Researcher: The target is the PrcB C-terminal domain from Marininema: MVSGSDRPSYRLISRGGEKQFHTSILEWVSSAKKERGVHVKEYEGFHYLLIAAGMKPNPGYRLVIEQVREDTVYIRELPPSEGMMTPQVVTYPYLLLRGKGSPPEVLDSITGKQITPSGPDP

The starting binder is a nanobody, numbered sequentially along its chain: QVQLQESGGGLVQAGGSLRLSCKASGIIVSSYDTTWYRQAPGKERELVALIFRSGLTITVDSVKGRFTISRDNVQNTVYLEMNNLKPEDTAVYYCNAGMNSKVKKYWGQGTQVTVSS

The predicted pose of the binder on its target:
Amino acid sequence: MVSGSDRPSYRLISRGGEKQFHTSILEWVSSAKKERGVHVKEYEGFHYLLIAAGMKPNPGYRLVIEQVREDTVYIRELPPSEGMMTPQVVTYPYLLLRGKGSPPEVLDSITGKQITPSGPDP
Amino acid sequence: QVQLQESGGGLVQAGGSLRLSCKASGIIVSSYDTTWYRQAPGKERELVALIFRSGLTITVDSVKGRFTISRDNVQNTVYLEMNNLKPEDTAVYYCNAGMNSKVKKYWGQGTQVTVSS
Repeated sequence: MVSGSDRPSYRLISRGGEKQFHTSILEWVSSAKKERGVHVKEYEGFHYLLIAAGMKPNPGYRLVIEQVREDTVYIRELPPSEGMMTPQVVTYPYLLLRGKGSPPEVLDSITGKQITPSGPDP
Repeated sequence: QVQLQESGGGLVQAGGSLRLSCKASGIIVSSYDTTWYRQAPGKERELVALIFRSGLTITVDSVKGRFTISRDNVQNTVYLEMNNLKPEDTAVYYCNAGMNSKVKKYWGQGTQVTVSS
């Protein structure tokens, strides 16, 4: 086991901040965010984790890290606030993590299970 | 009897450094995940950095290369080392110990960081 200076570390990338990376990452985010789930890509020694909500009917939807426990990030999808006015524009909310070492596990905070790829919503 | 106490805040000039401490009593710091948040006047509290009990860290993009979170199991303390401070880092900084099924169960009182230009 190496010292603490070699511990896995990740950065939560600001919305749209993938533009600071190689174009292959930008293209991957643009495509993968359309499909609900957790997507992983490796490029030049970095791991990229894209946590995608899939298609949403307006920009009021967001993903948040609701809690963290035992190397797991629990994600909550939040709908528009009650009474919020939003344009009728399709969006693809996501969170992007970039780092080295074993990435955290990602689970749905409501179900406690993995976020599955797109399917019919109830 | 779980208590978290933040310390290490203060007034510092832009470009300066501070190290915040989150000292725990009543729990062993290596047995839970610790998160640093900050809240500036008129703004919502925002995540700054977290360290999982495994030692994995996540930091937000806005503090890239400037802030480092770490843990000292002997001192039972989690640190936030802040370098190259900017006026926009001015906020009250809070540490939080995450518990199973409950969000933000144990909070400290906060420590003020003020960065003058």

Where do they meet?

Modeller: The binder's CDR2 pairs with the target's backbone at Pro8, Tyr10 and Leu12, and packs against a hydrophobic patch including Val68 and Leu97. All three CDRs meet the target's Arg69 to Asp71 stretch, while framework Asp61 forms a salt bridge with target Arg11. Structures and effects alike are computed, not measured. Each step modifies the best design so far, the template.

Researcher: Binder Asp33, in CDR1, packs on target Val68 and Arg69 and hydrogen-bonds to the backbone of Arg69 and Glu70. How would binding shift with D33N?

Modeller: It would probably weaken sharply, and no reliable pose emerges. Asparagine trades an acceptor oxygen for a donor, which may suit that backbone poorly.

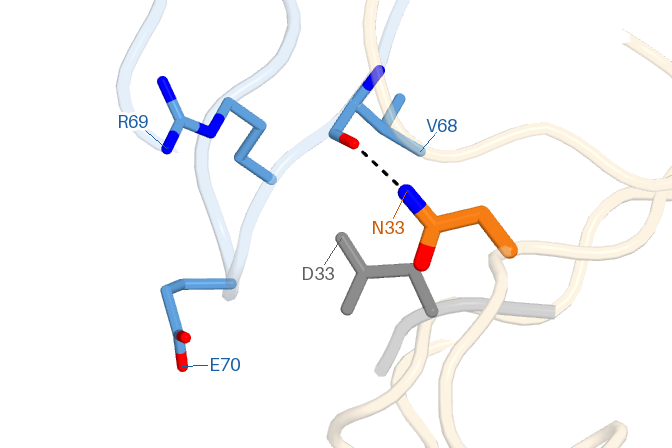
D33N beside target Val68, Arg69 and Glu70, with the old side chain gray, the new one orange and target residues blue. These views use one predicted model apiece and draw its polar contacts as dashes; a bond that most other predictions lack is treated as absent in the text.

Researcher: Binder Leu50, in CDR2, rests on target Val68. Should I expect L50F to boost binding?

Modeller: No, expect a steep decline. The binder's placement becomes uncertain, perhaps because the ring is too bulky there.

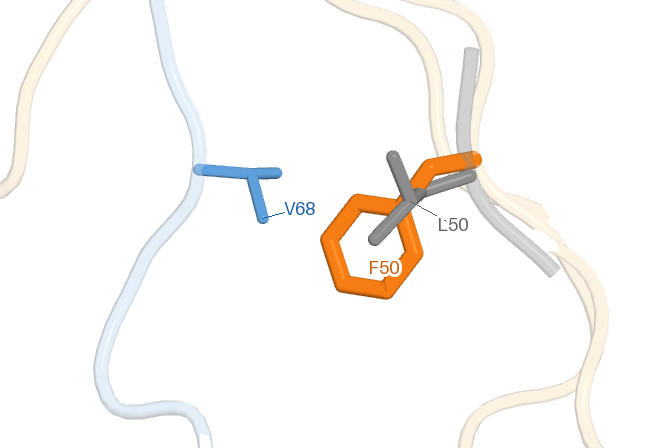
L50F beside target Val68.

Researcher: In CDR2, Phe52 covers target Val68, Asp71, Thr72, Val73 and Pro104, and Ile58 meets target Tyr10 and Leu97. Does the D33N+F52I+I58M variant lose affinity?

Modeller: Yes, a large loss is predicted, with no dependable pose. D33N alone does similar damage, so this says little about the other two.

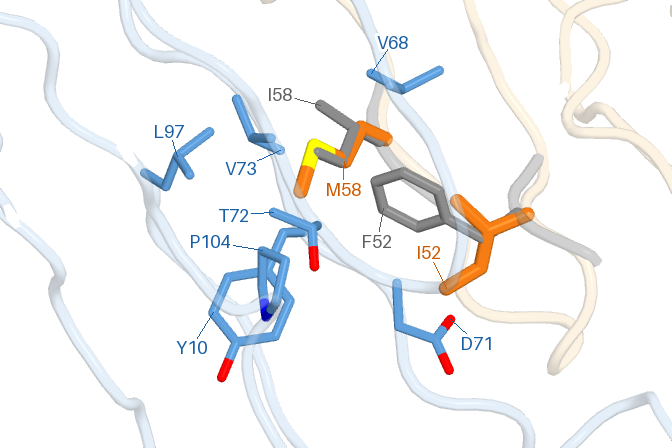
F52I and I58M overlaid on the template's pose, near target Tyr10, Val68 and Leu97.

Researcher: Ser101, in CDR3, has no steady contact with the target. Does S101T disrupt association?

Modeller: No, predicted association is essentially unaffected. Threonine finds no lasting partner either, and the template stays.

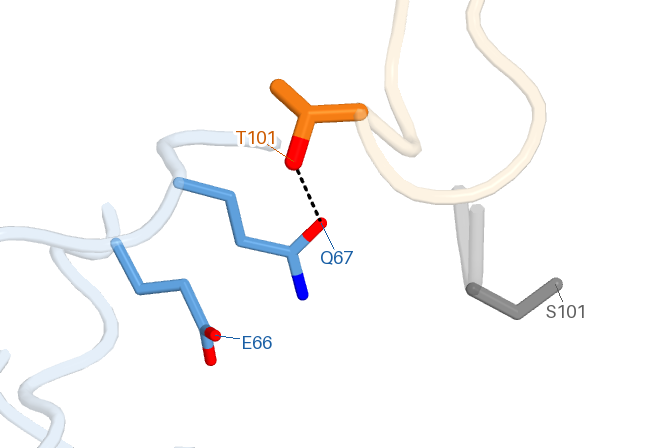
S101T near target Glu66 and Gln67, with the template overlaid on the new pose.

Researcher: Thr57, in CDR2, pairs backbone to backbone with target Pro8 and Tyr10. What would T57H do to binding?

Modeller: It would likely weaken. Histidine keeps the pairing, adds a bond to Pro8 and touches target Ser9, but binder Asp61 loses its bond to the target's Ser14 backbone. Threonine's preference for strands may matter more than the added contacts.

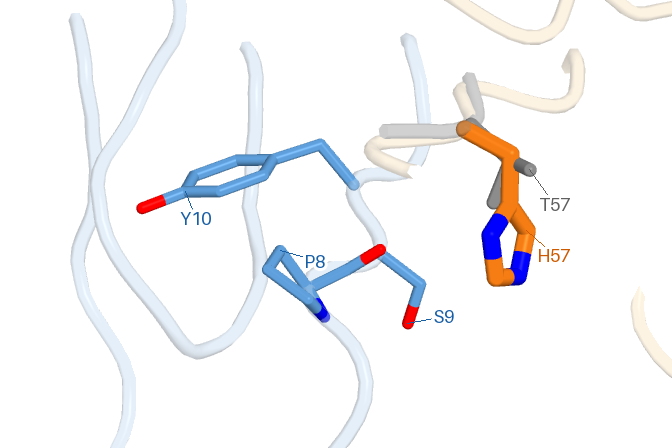
T57H beside target Pro8, Ser9 and Tyr10.

Researcher: Gly55, in CDR2, grazes target Arg7 and Pro8, while Gly98 and Ser101, in CDR3, make no steady contact. Should I expect G55S+G98I+S101A to boost binding?

Modeller: Yes, a boost is likely, and this becomes the template. Ser55 brushes target Pro8, Ile98 just reaches target Gln67 and Val68, and Ala101 stays clear. Binder Phe52 gains target Arg69, while Asp33 loses its Val68 contact and Arg69 bond. Replacing glycines may steady the loops, but no single substitution can be credited.

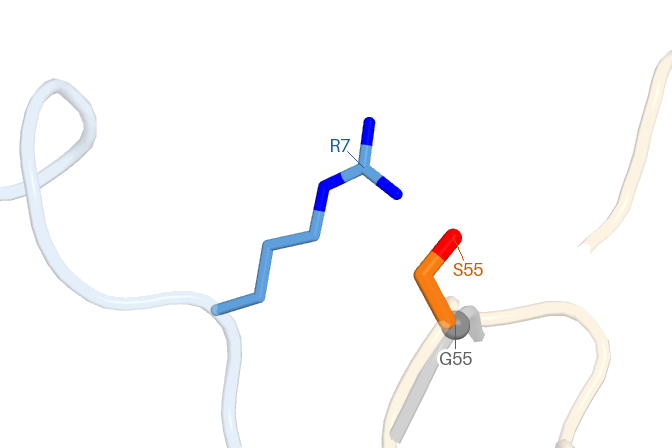
G55S beside target Arg7.

Researcher: Binder Phe52 now lies against target Val68, Arg69, Asp71 and Thr72. Does the F52K variant lose affinity?

Modeller: Yes, predicted affinity drops heavily, and no convincing pose remains. Burying a charge against Val68 is probably costly.

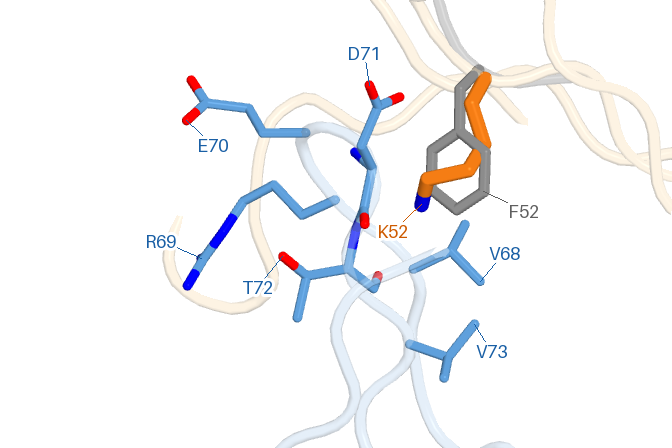
F52K overlaid on the template's pose, beside target Val68 to Val73.

Researcher: In CDR2, Ser54 hydrogen-bonds to target Asp71, and Leu56 packs on target Pro8, Tyr10 and Pro104. Binder Asn100 skims target Arg69 and Glu70. Does S54K+L56I+N100K disrupt association?

Modeller: Yes, severely, in the prediction. Lys54 touches Asp71 but bonds only through its backbone, Ile56 loses Pro104, and Lys100 hardly reaches Glu70. Neither lysine gains a salt bridge, and the lost packing may hurt, though the effects cannot be separated.

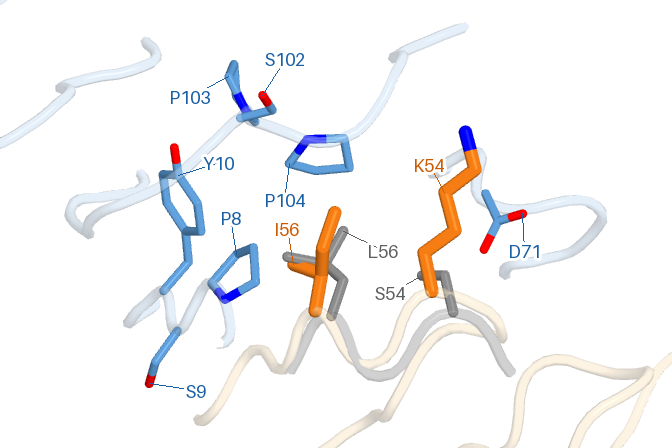
S54K and L56I near target Pro8, Tyr10, Asp71 and Pro104.

Researcher: Returning to binder Leu50, on target Val68, how would binding shift with L50K?

Modeller: It would likely weaken greatly. The binder adopts a different pose, where Lys50 has no stable partner. Together with L50F, this suggests the spot needs a medium-sized hydrophobic residue.

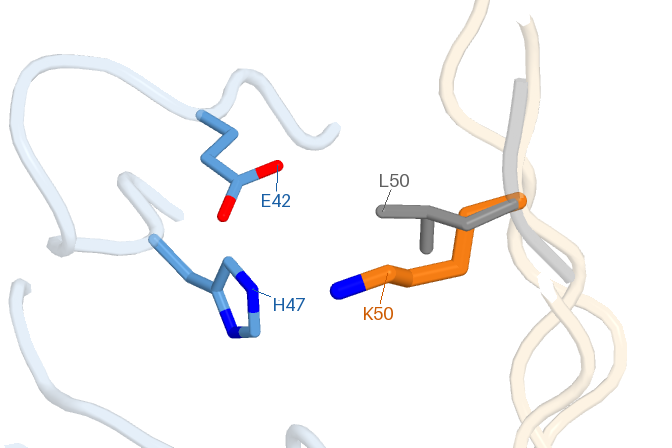
L50K near target Glu42 and His47, with the template overlaid on the new pose.

Researcher: Binder Thr59 pairs with the backbone of target Tyr10 and Leu12. Should I expect a boost from T59A?

Modeller: No, expect a decline. The pairing survives and binder Arg53 gains a salt bridge with target Glu70, but binder Asp61 lets go of target Ser14. As at position 57, threonine may hold the strand in shape.

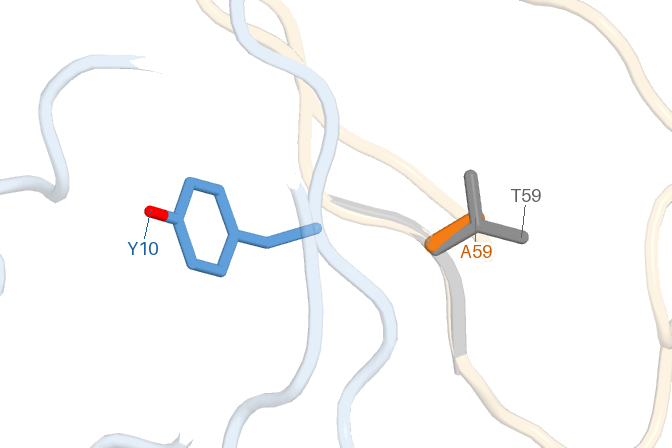
T59A beside target Tyr10.

Researcher: Binder Ser54 has its hydrogen bond to target Asp71. Does the S54R variant lose affinity?

Modeller: Yes, a loss is predicted, even though arginine forms a salt bridge with Asp71. Serine's bond goes, as does binder Phe52's contact with target Arg69. A short hydroxyl may fit this loop better than a long, flexible cation.

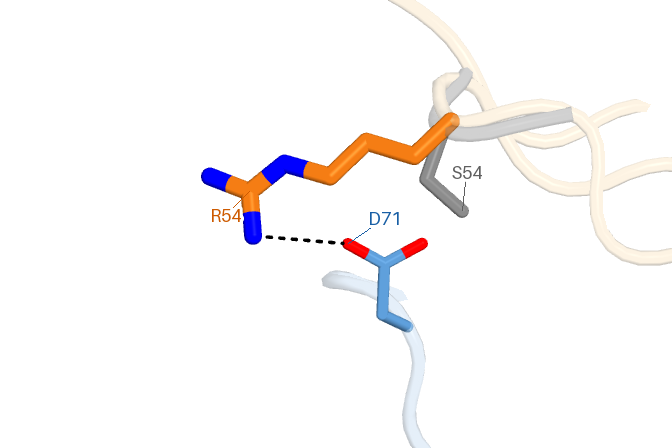
S54R beside target Asp71.

Researcher: Does F52L disrupt association, with binder Phe52 sitting on target Val68, Arg69, Asp71 and Thr72?

Modeller: No, predicted association is strongly promoted, and this becomes the template. Leucine touches only Val68 and Asp71, while binder Asp33 regains Val68 and bonds to the Asp71 backbone, despite their like charges. A smaller side chain that remains hydrophobic, unlike lysine, may let the loop settle closer.

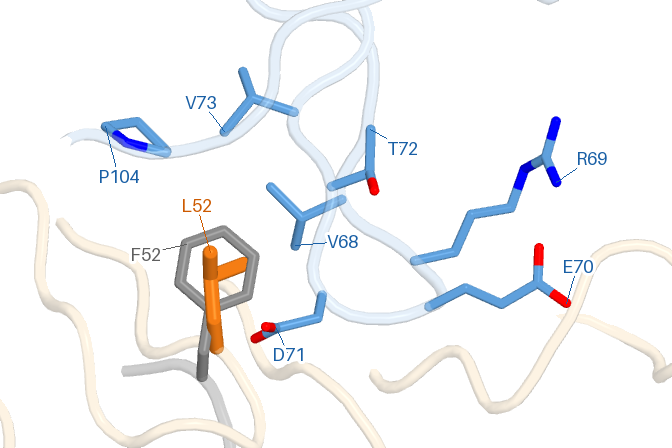
F52L beside target Val68 to Val73 and Pro104.

Researcher: Binder Asp33 now grips the backbone of target Glu70 and Asp71. Binder Leu56 covers target Pro8, Tyr10, Pro103 and Pro104, and Ile58 meets target Leu97. How would binding respond to D33E+L56F+I58V?

Modeller: It would probably weaken sharply, with no trustworthy pose. A longer acid, a bulkier ring or a shorter branch could each spoil the fit.

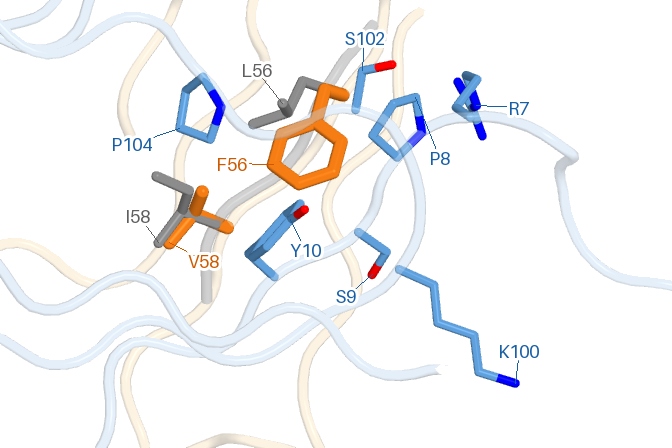
L56F and I58V overlaid on the template's pose, near target Pro8, Tyr10 and Pro104.

Researcher: Arg53, in CDR2, lies against target Glu70 and Asp71. Should I expect R53Q to boost binding?

Modeller: No, expect a large decline, and the pose becomes unreliable. Positive charge beside those two acids probably helps even without a steady salt bridge.

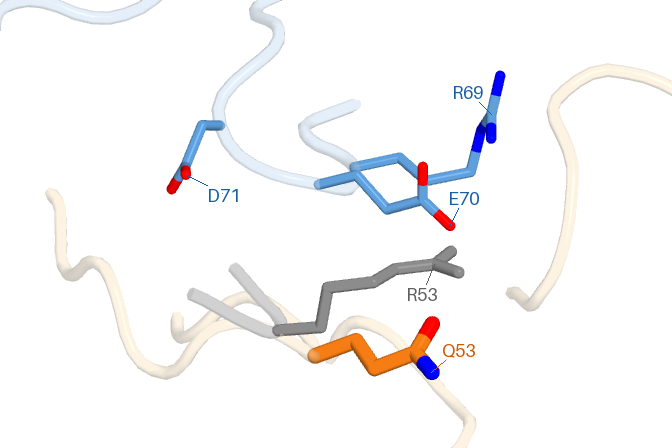
R53Q beside target Arg69, Glu70 and Asp71.

Researcher: Near Arg53, binder Ile98 packs on target Gln67 and Arg69, and Asn100 on target Glu70. Does R53Y+I98V+N100A lose affinity?

Modeller: Yes, much of it, by prediction, and the complex has no clear arrangement. That fits a need for Arg53's charge, although the two trimmed CDR3 side chains may contribute.

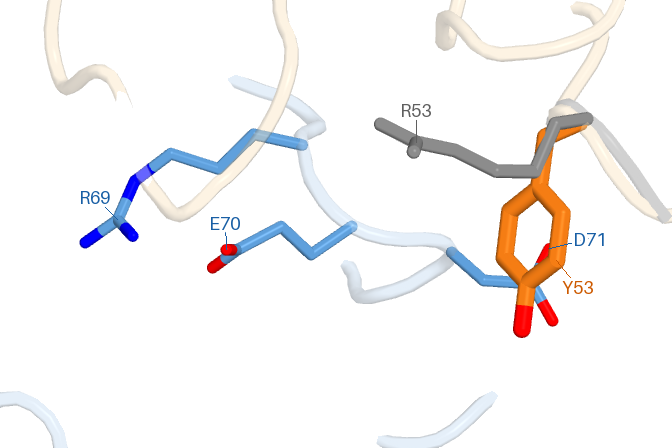
R53Y overlaid on the template's pose, beside target Arg69, Glu70 and Asp71.

Researcher: Met99, in CDR3, only brushes target Glu70. Does M99K disrupt association?

Modeller: No, association is predicted to improve, making this the template. Lys99 forms a backbone-to-backbone hydrogen bond with Glu70. No salt bridge appears, so any help from its charge is presumably longer-range.

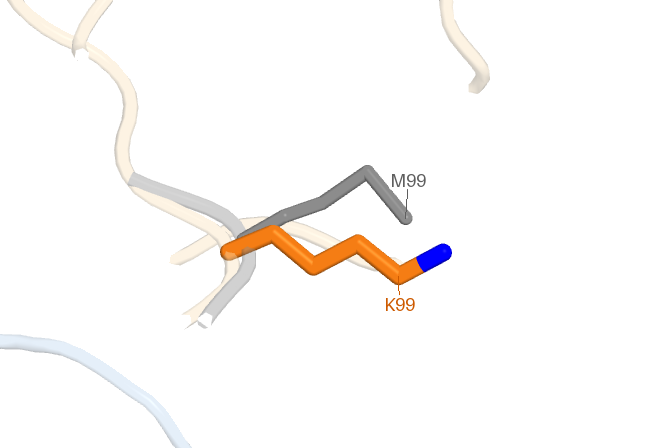
M99K, with no target residue close enough to be drawn.

Researcher: Binder Leu56 packs on target Pro8, Tyr10 and Pro104, Ile58 on target Leu97, and Asn100 on target Glu70. How would binding shift with L56V+I58M+N100G?

Modeller: It would likely weaken greatly, leaving no credible pose. Valine shortens the reach, methionine changes the shape and glycine loosens the loop, and any of these could be responsible.

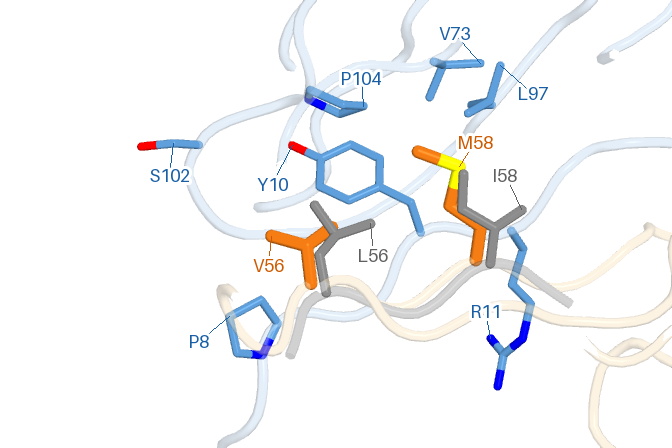
L56V and I58M near target Pro8, Tyr10, Leu97 and Pro104.

Researcher: Which design comes out best overall?

Modeller: The one carrying F52L+G55S+G98I+M99K+S101A, which has a confidently modelled interface and is predicted to bind far better than the start: QVQLQESGGGLVQAGGSLRLSCKASGIIVSSYDTTWYRQAPGKERELVALILRSSLTITVDSVKGRFTISRDNVQNTVYLEMNNLKPEDTAVYYCNAIKNAKVKKYWGQGTQVTVSS

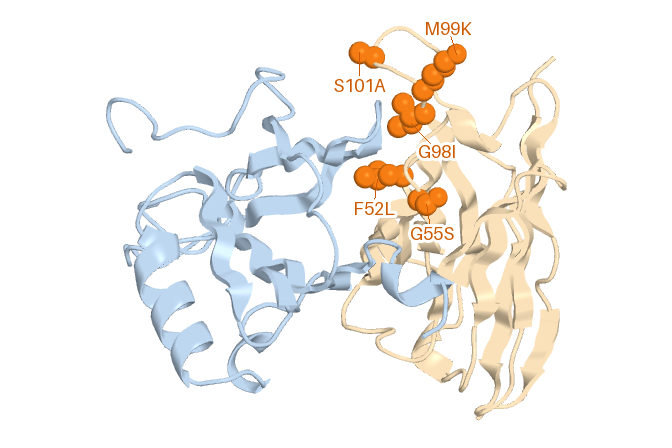
The final complex, target pale blue and binder pale orange, with side chains that differ from the start as orange spheres.

Researcher: What does this target want from a binder?

Modeller: The predictions favor a strand paired with target Pro8, Tyr10 and Leu12, with threonine at binder positions 57 and 59, followed by Asp61 against target Arg11 and Ser14. Over target Val68, they favor leucine at binder positions 50 and 52. Binder Leu56, Ile58 and Ile98 supply further packing, though they change only in combinations, so their individual roles are less certain.

Around target Glu70 and Asp71, they favor binder Asp33 bonding to the backbone, a small Ser54, and positive residues at 53 and 99. They argue against rings or lysine over Val68, long basic side chains at 54, and removing the charge at 33 or 53. Extra contacts, even a salt bridge, do not by themselves improve predicted binding.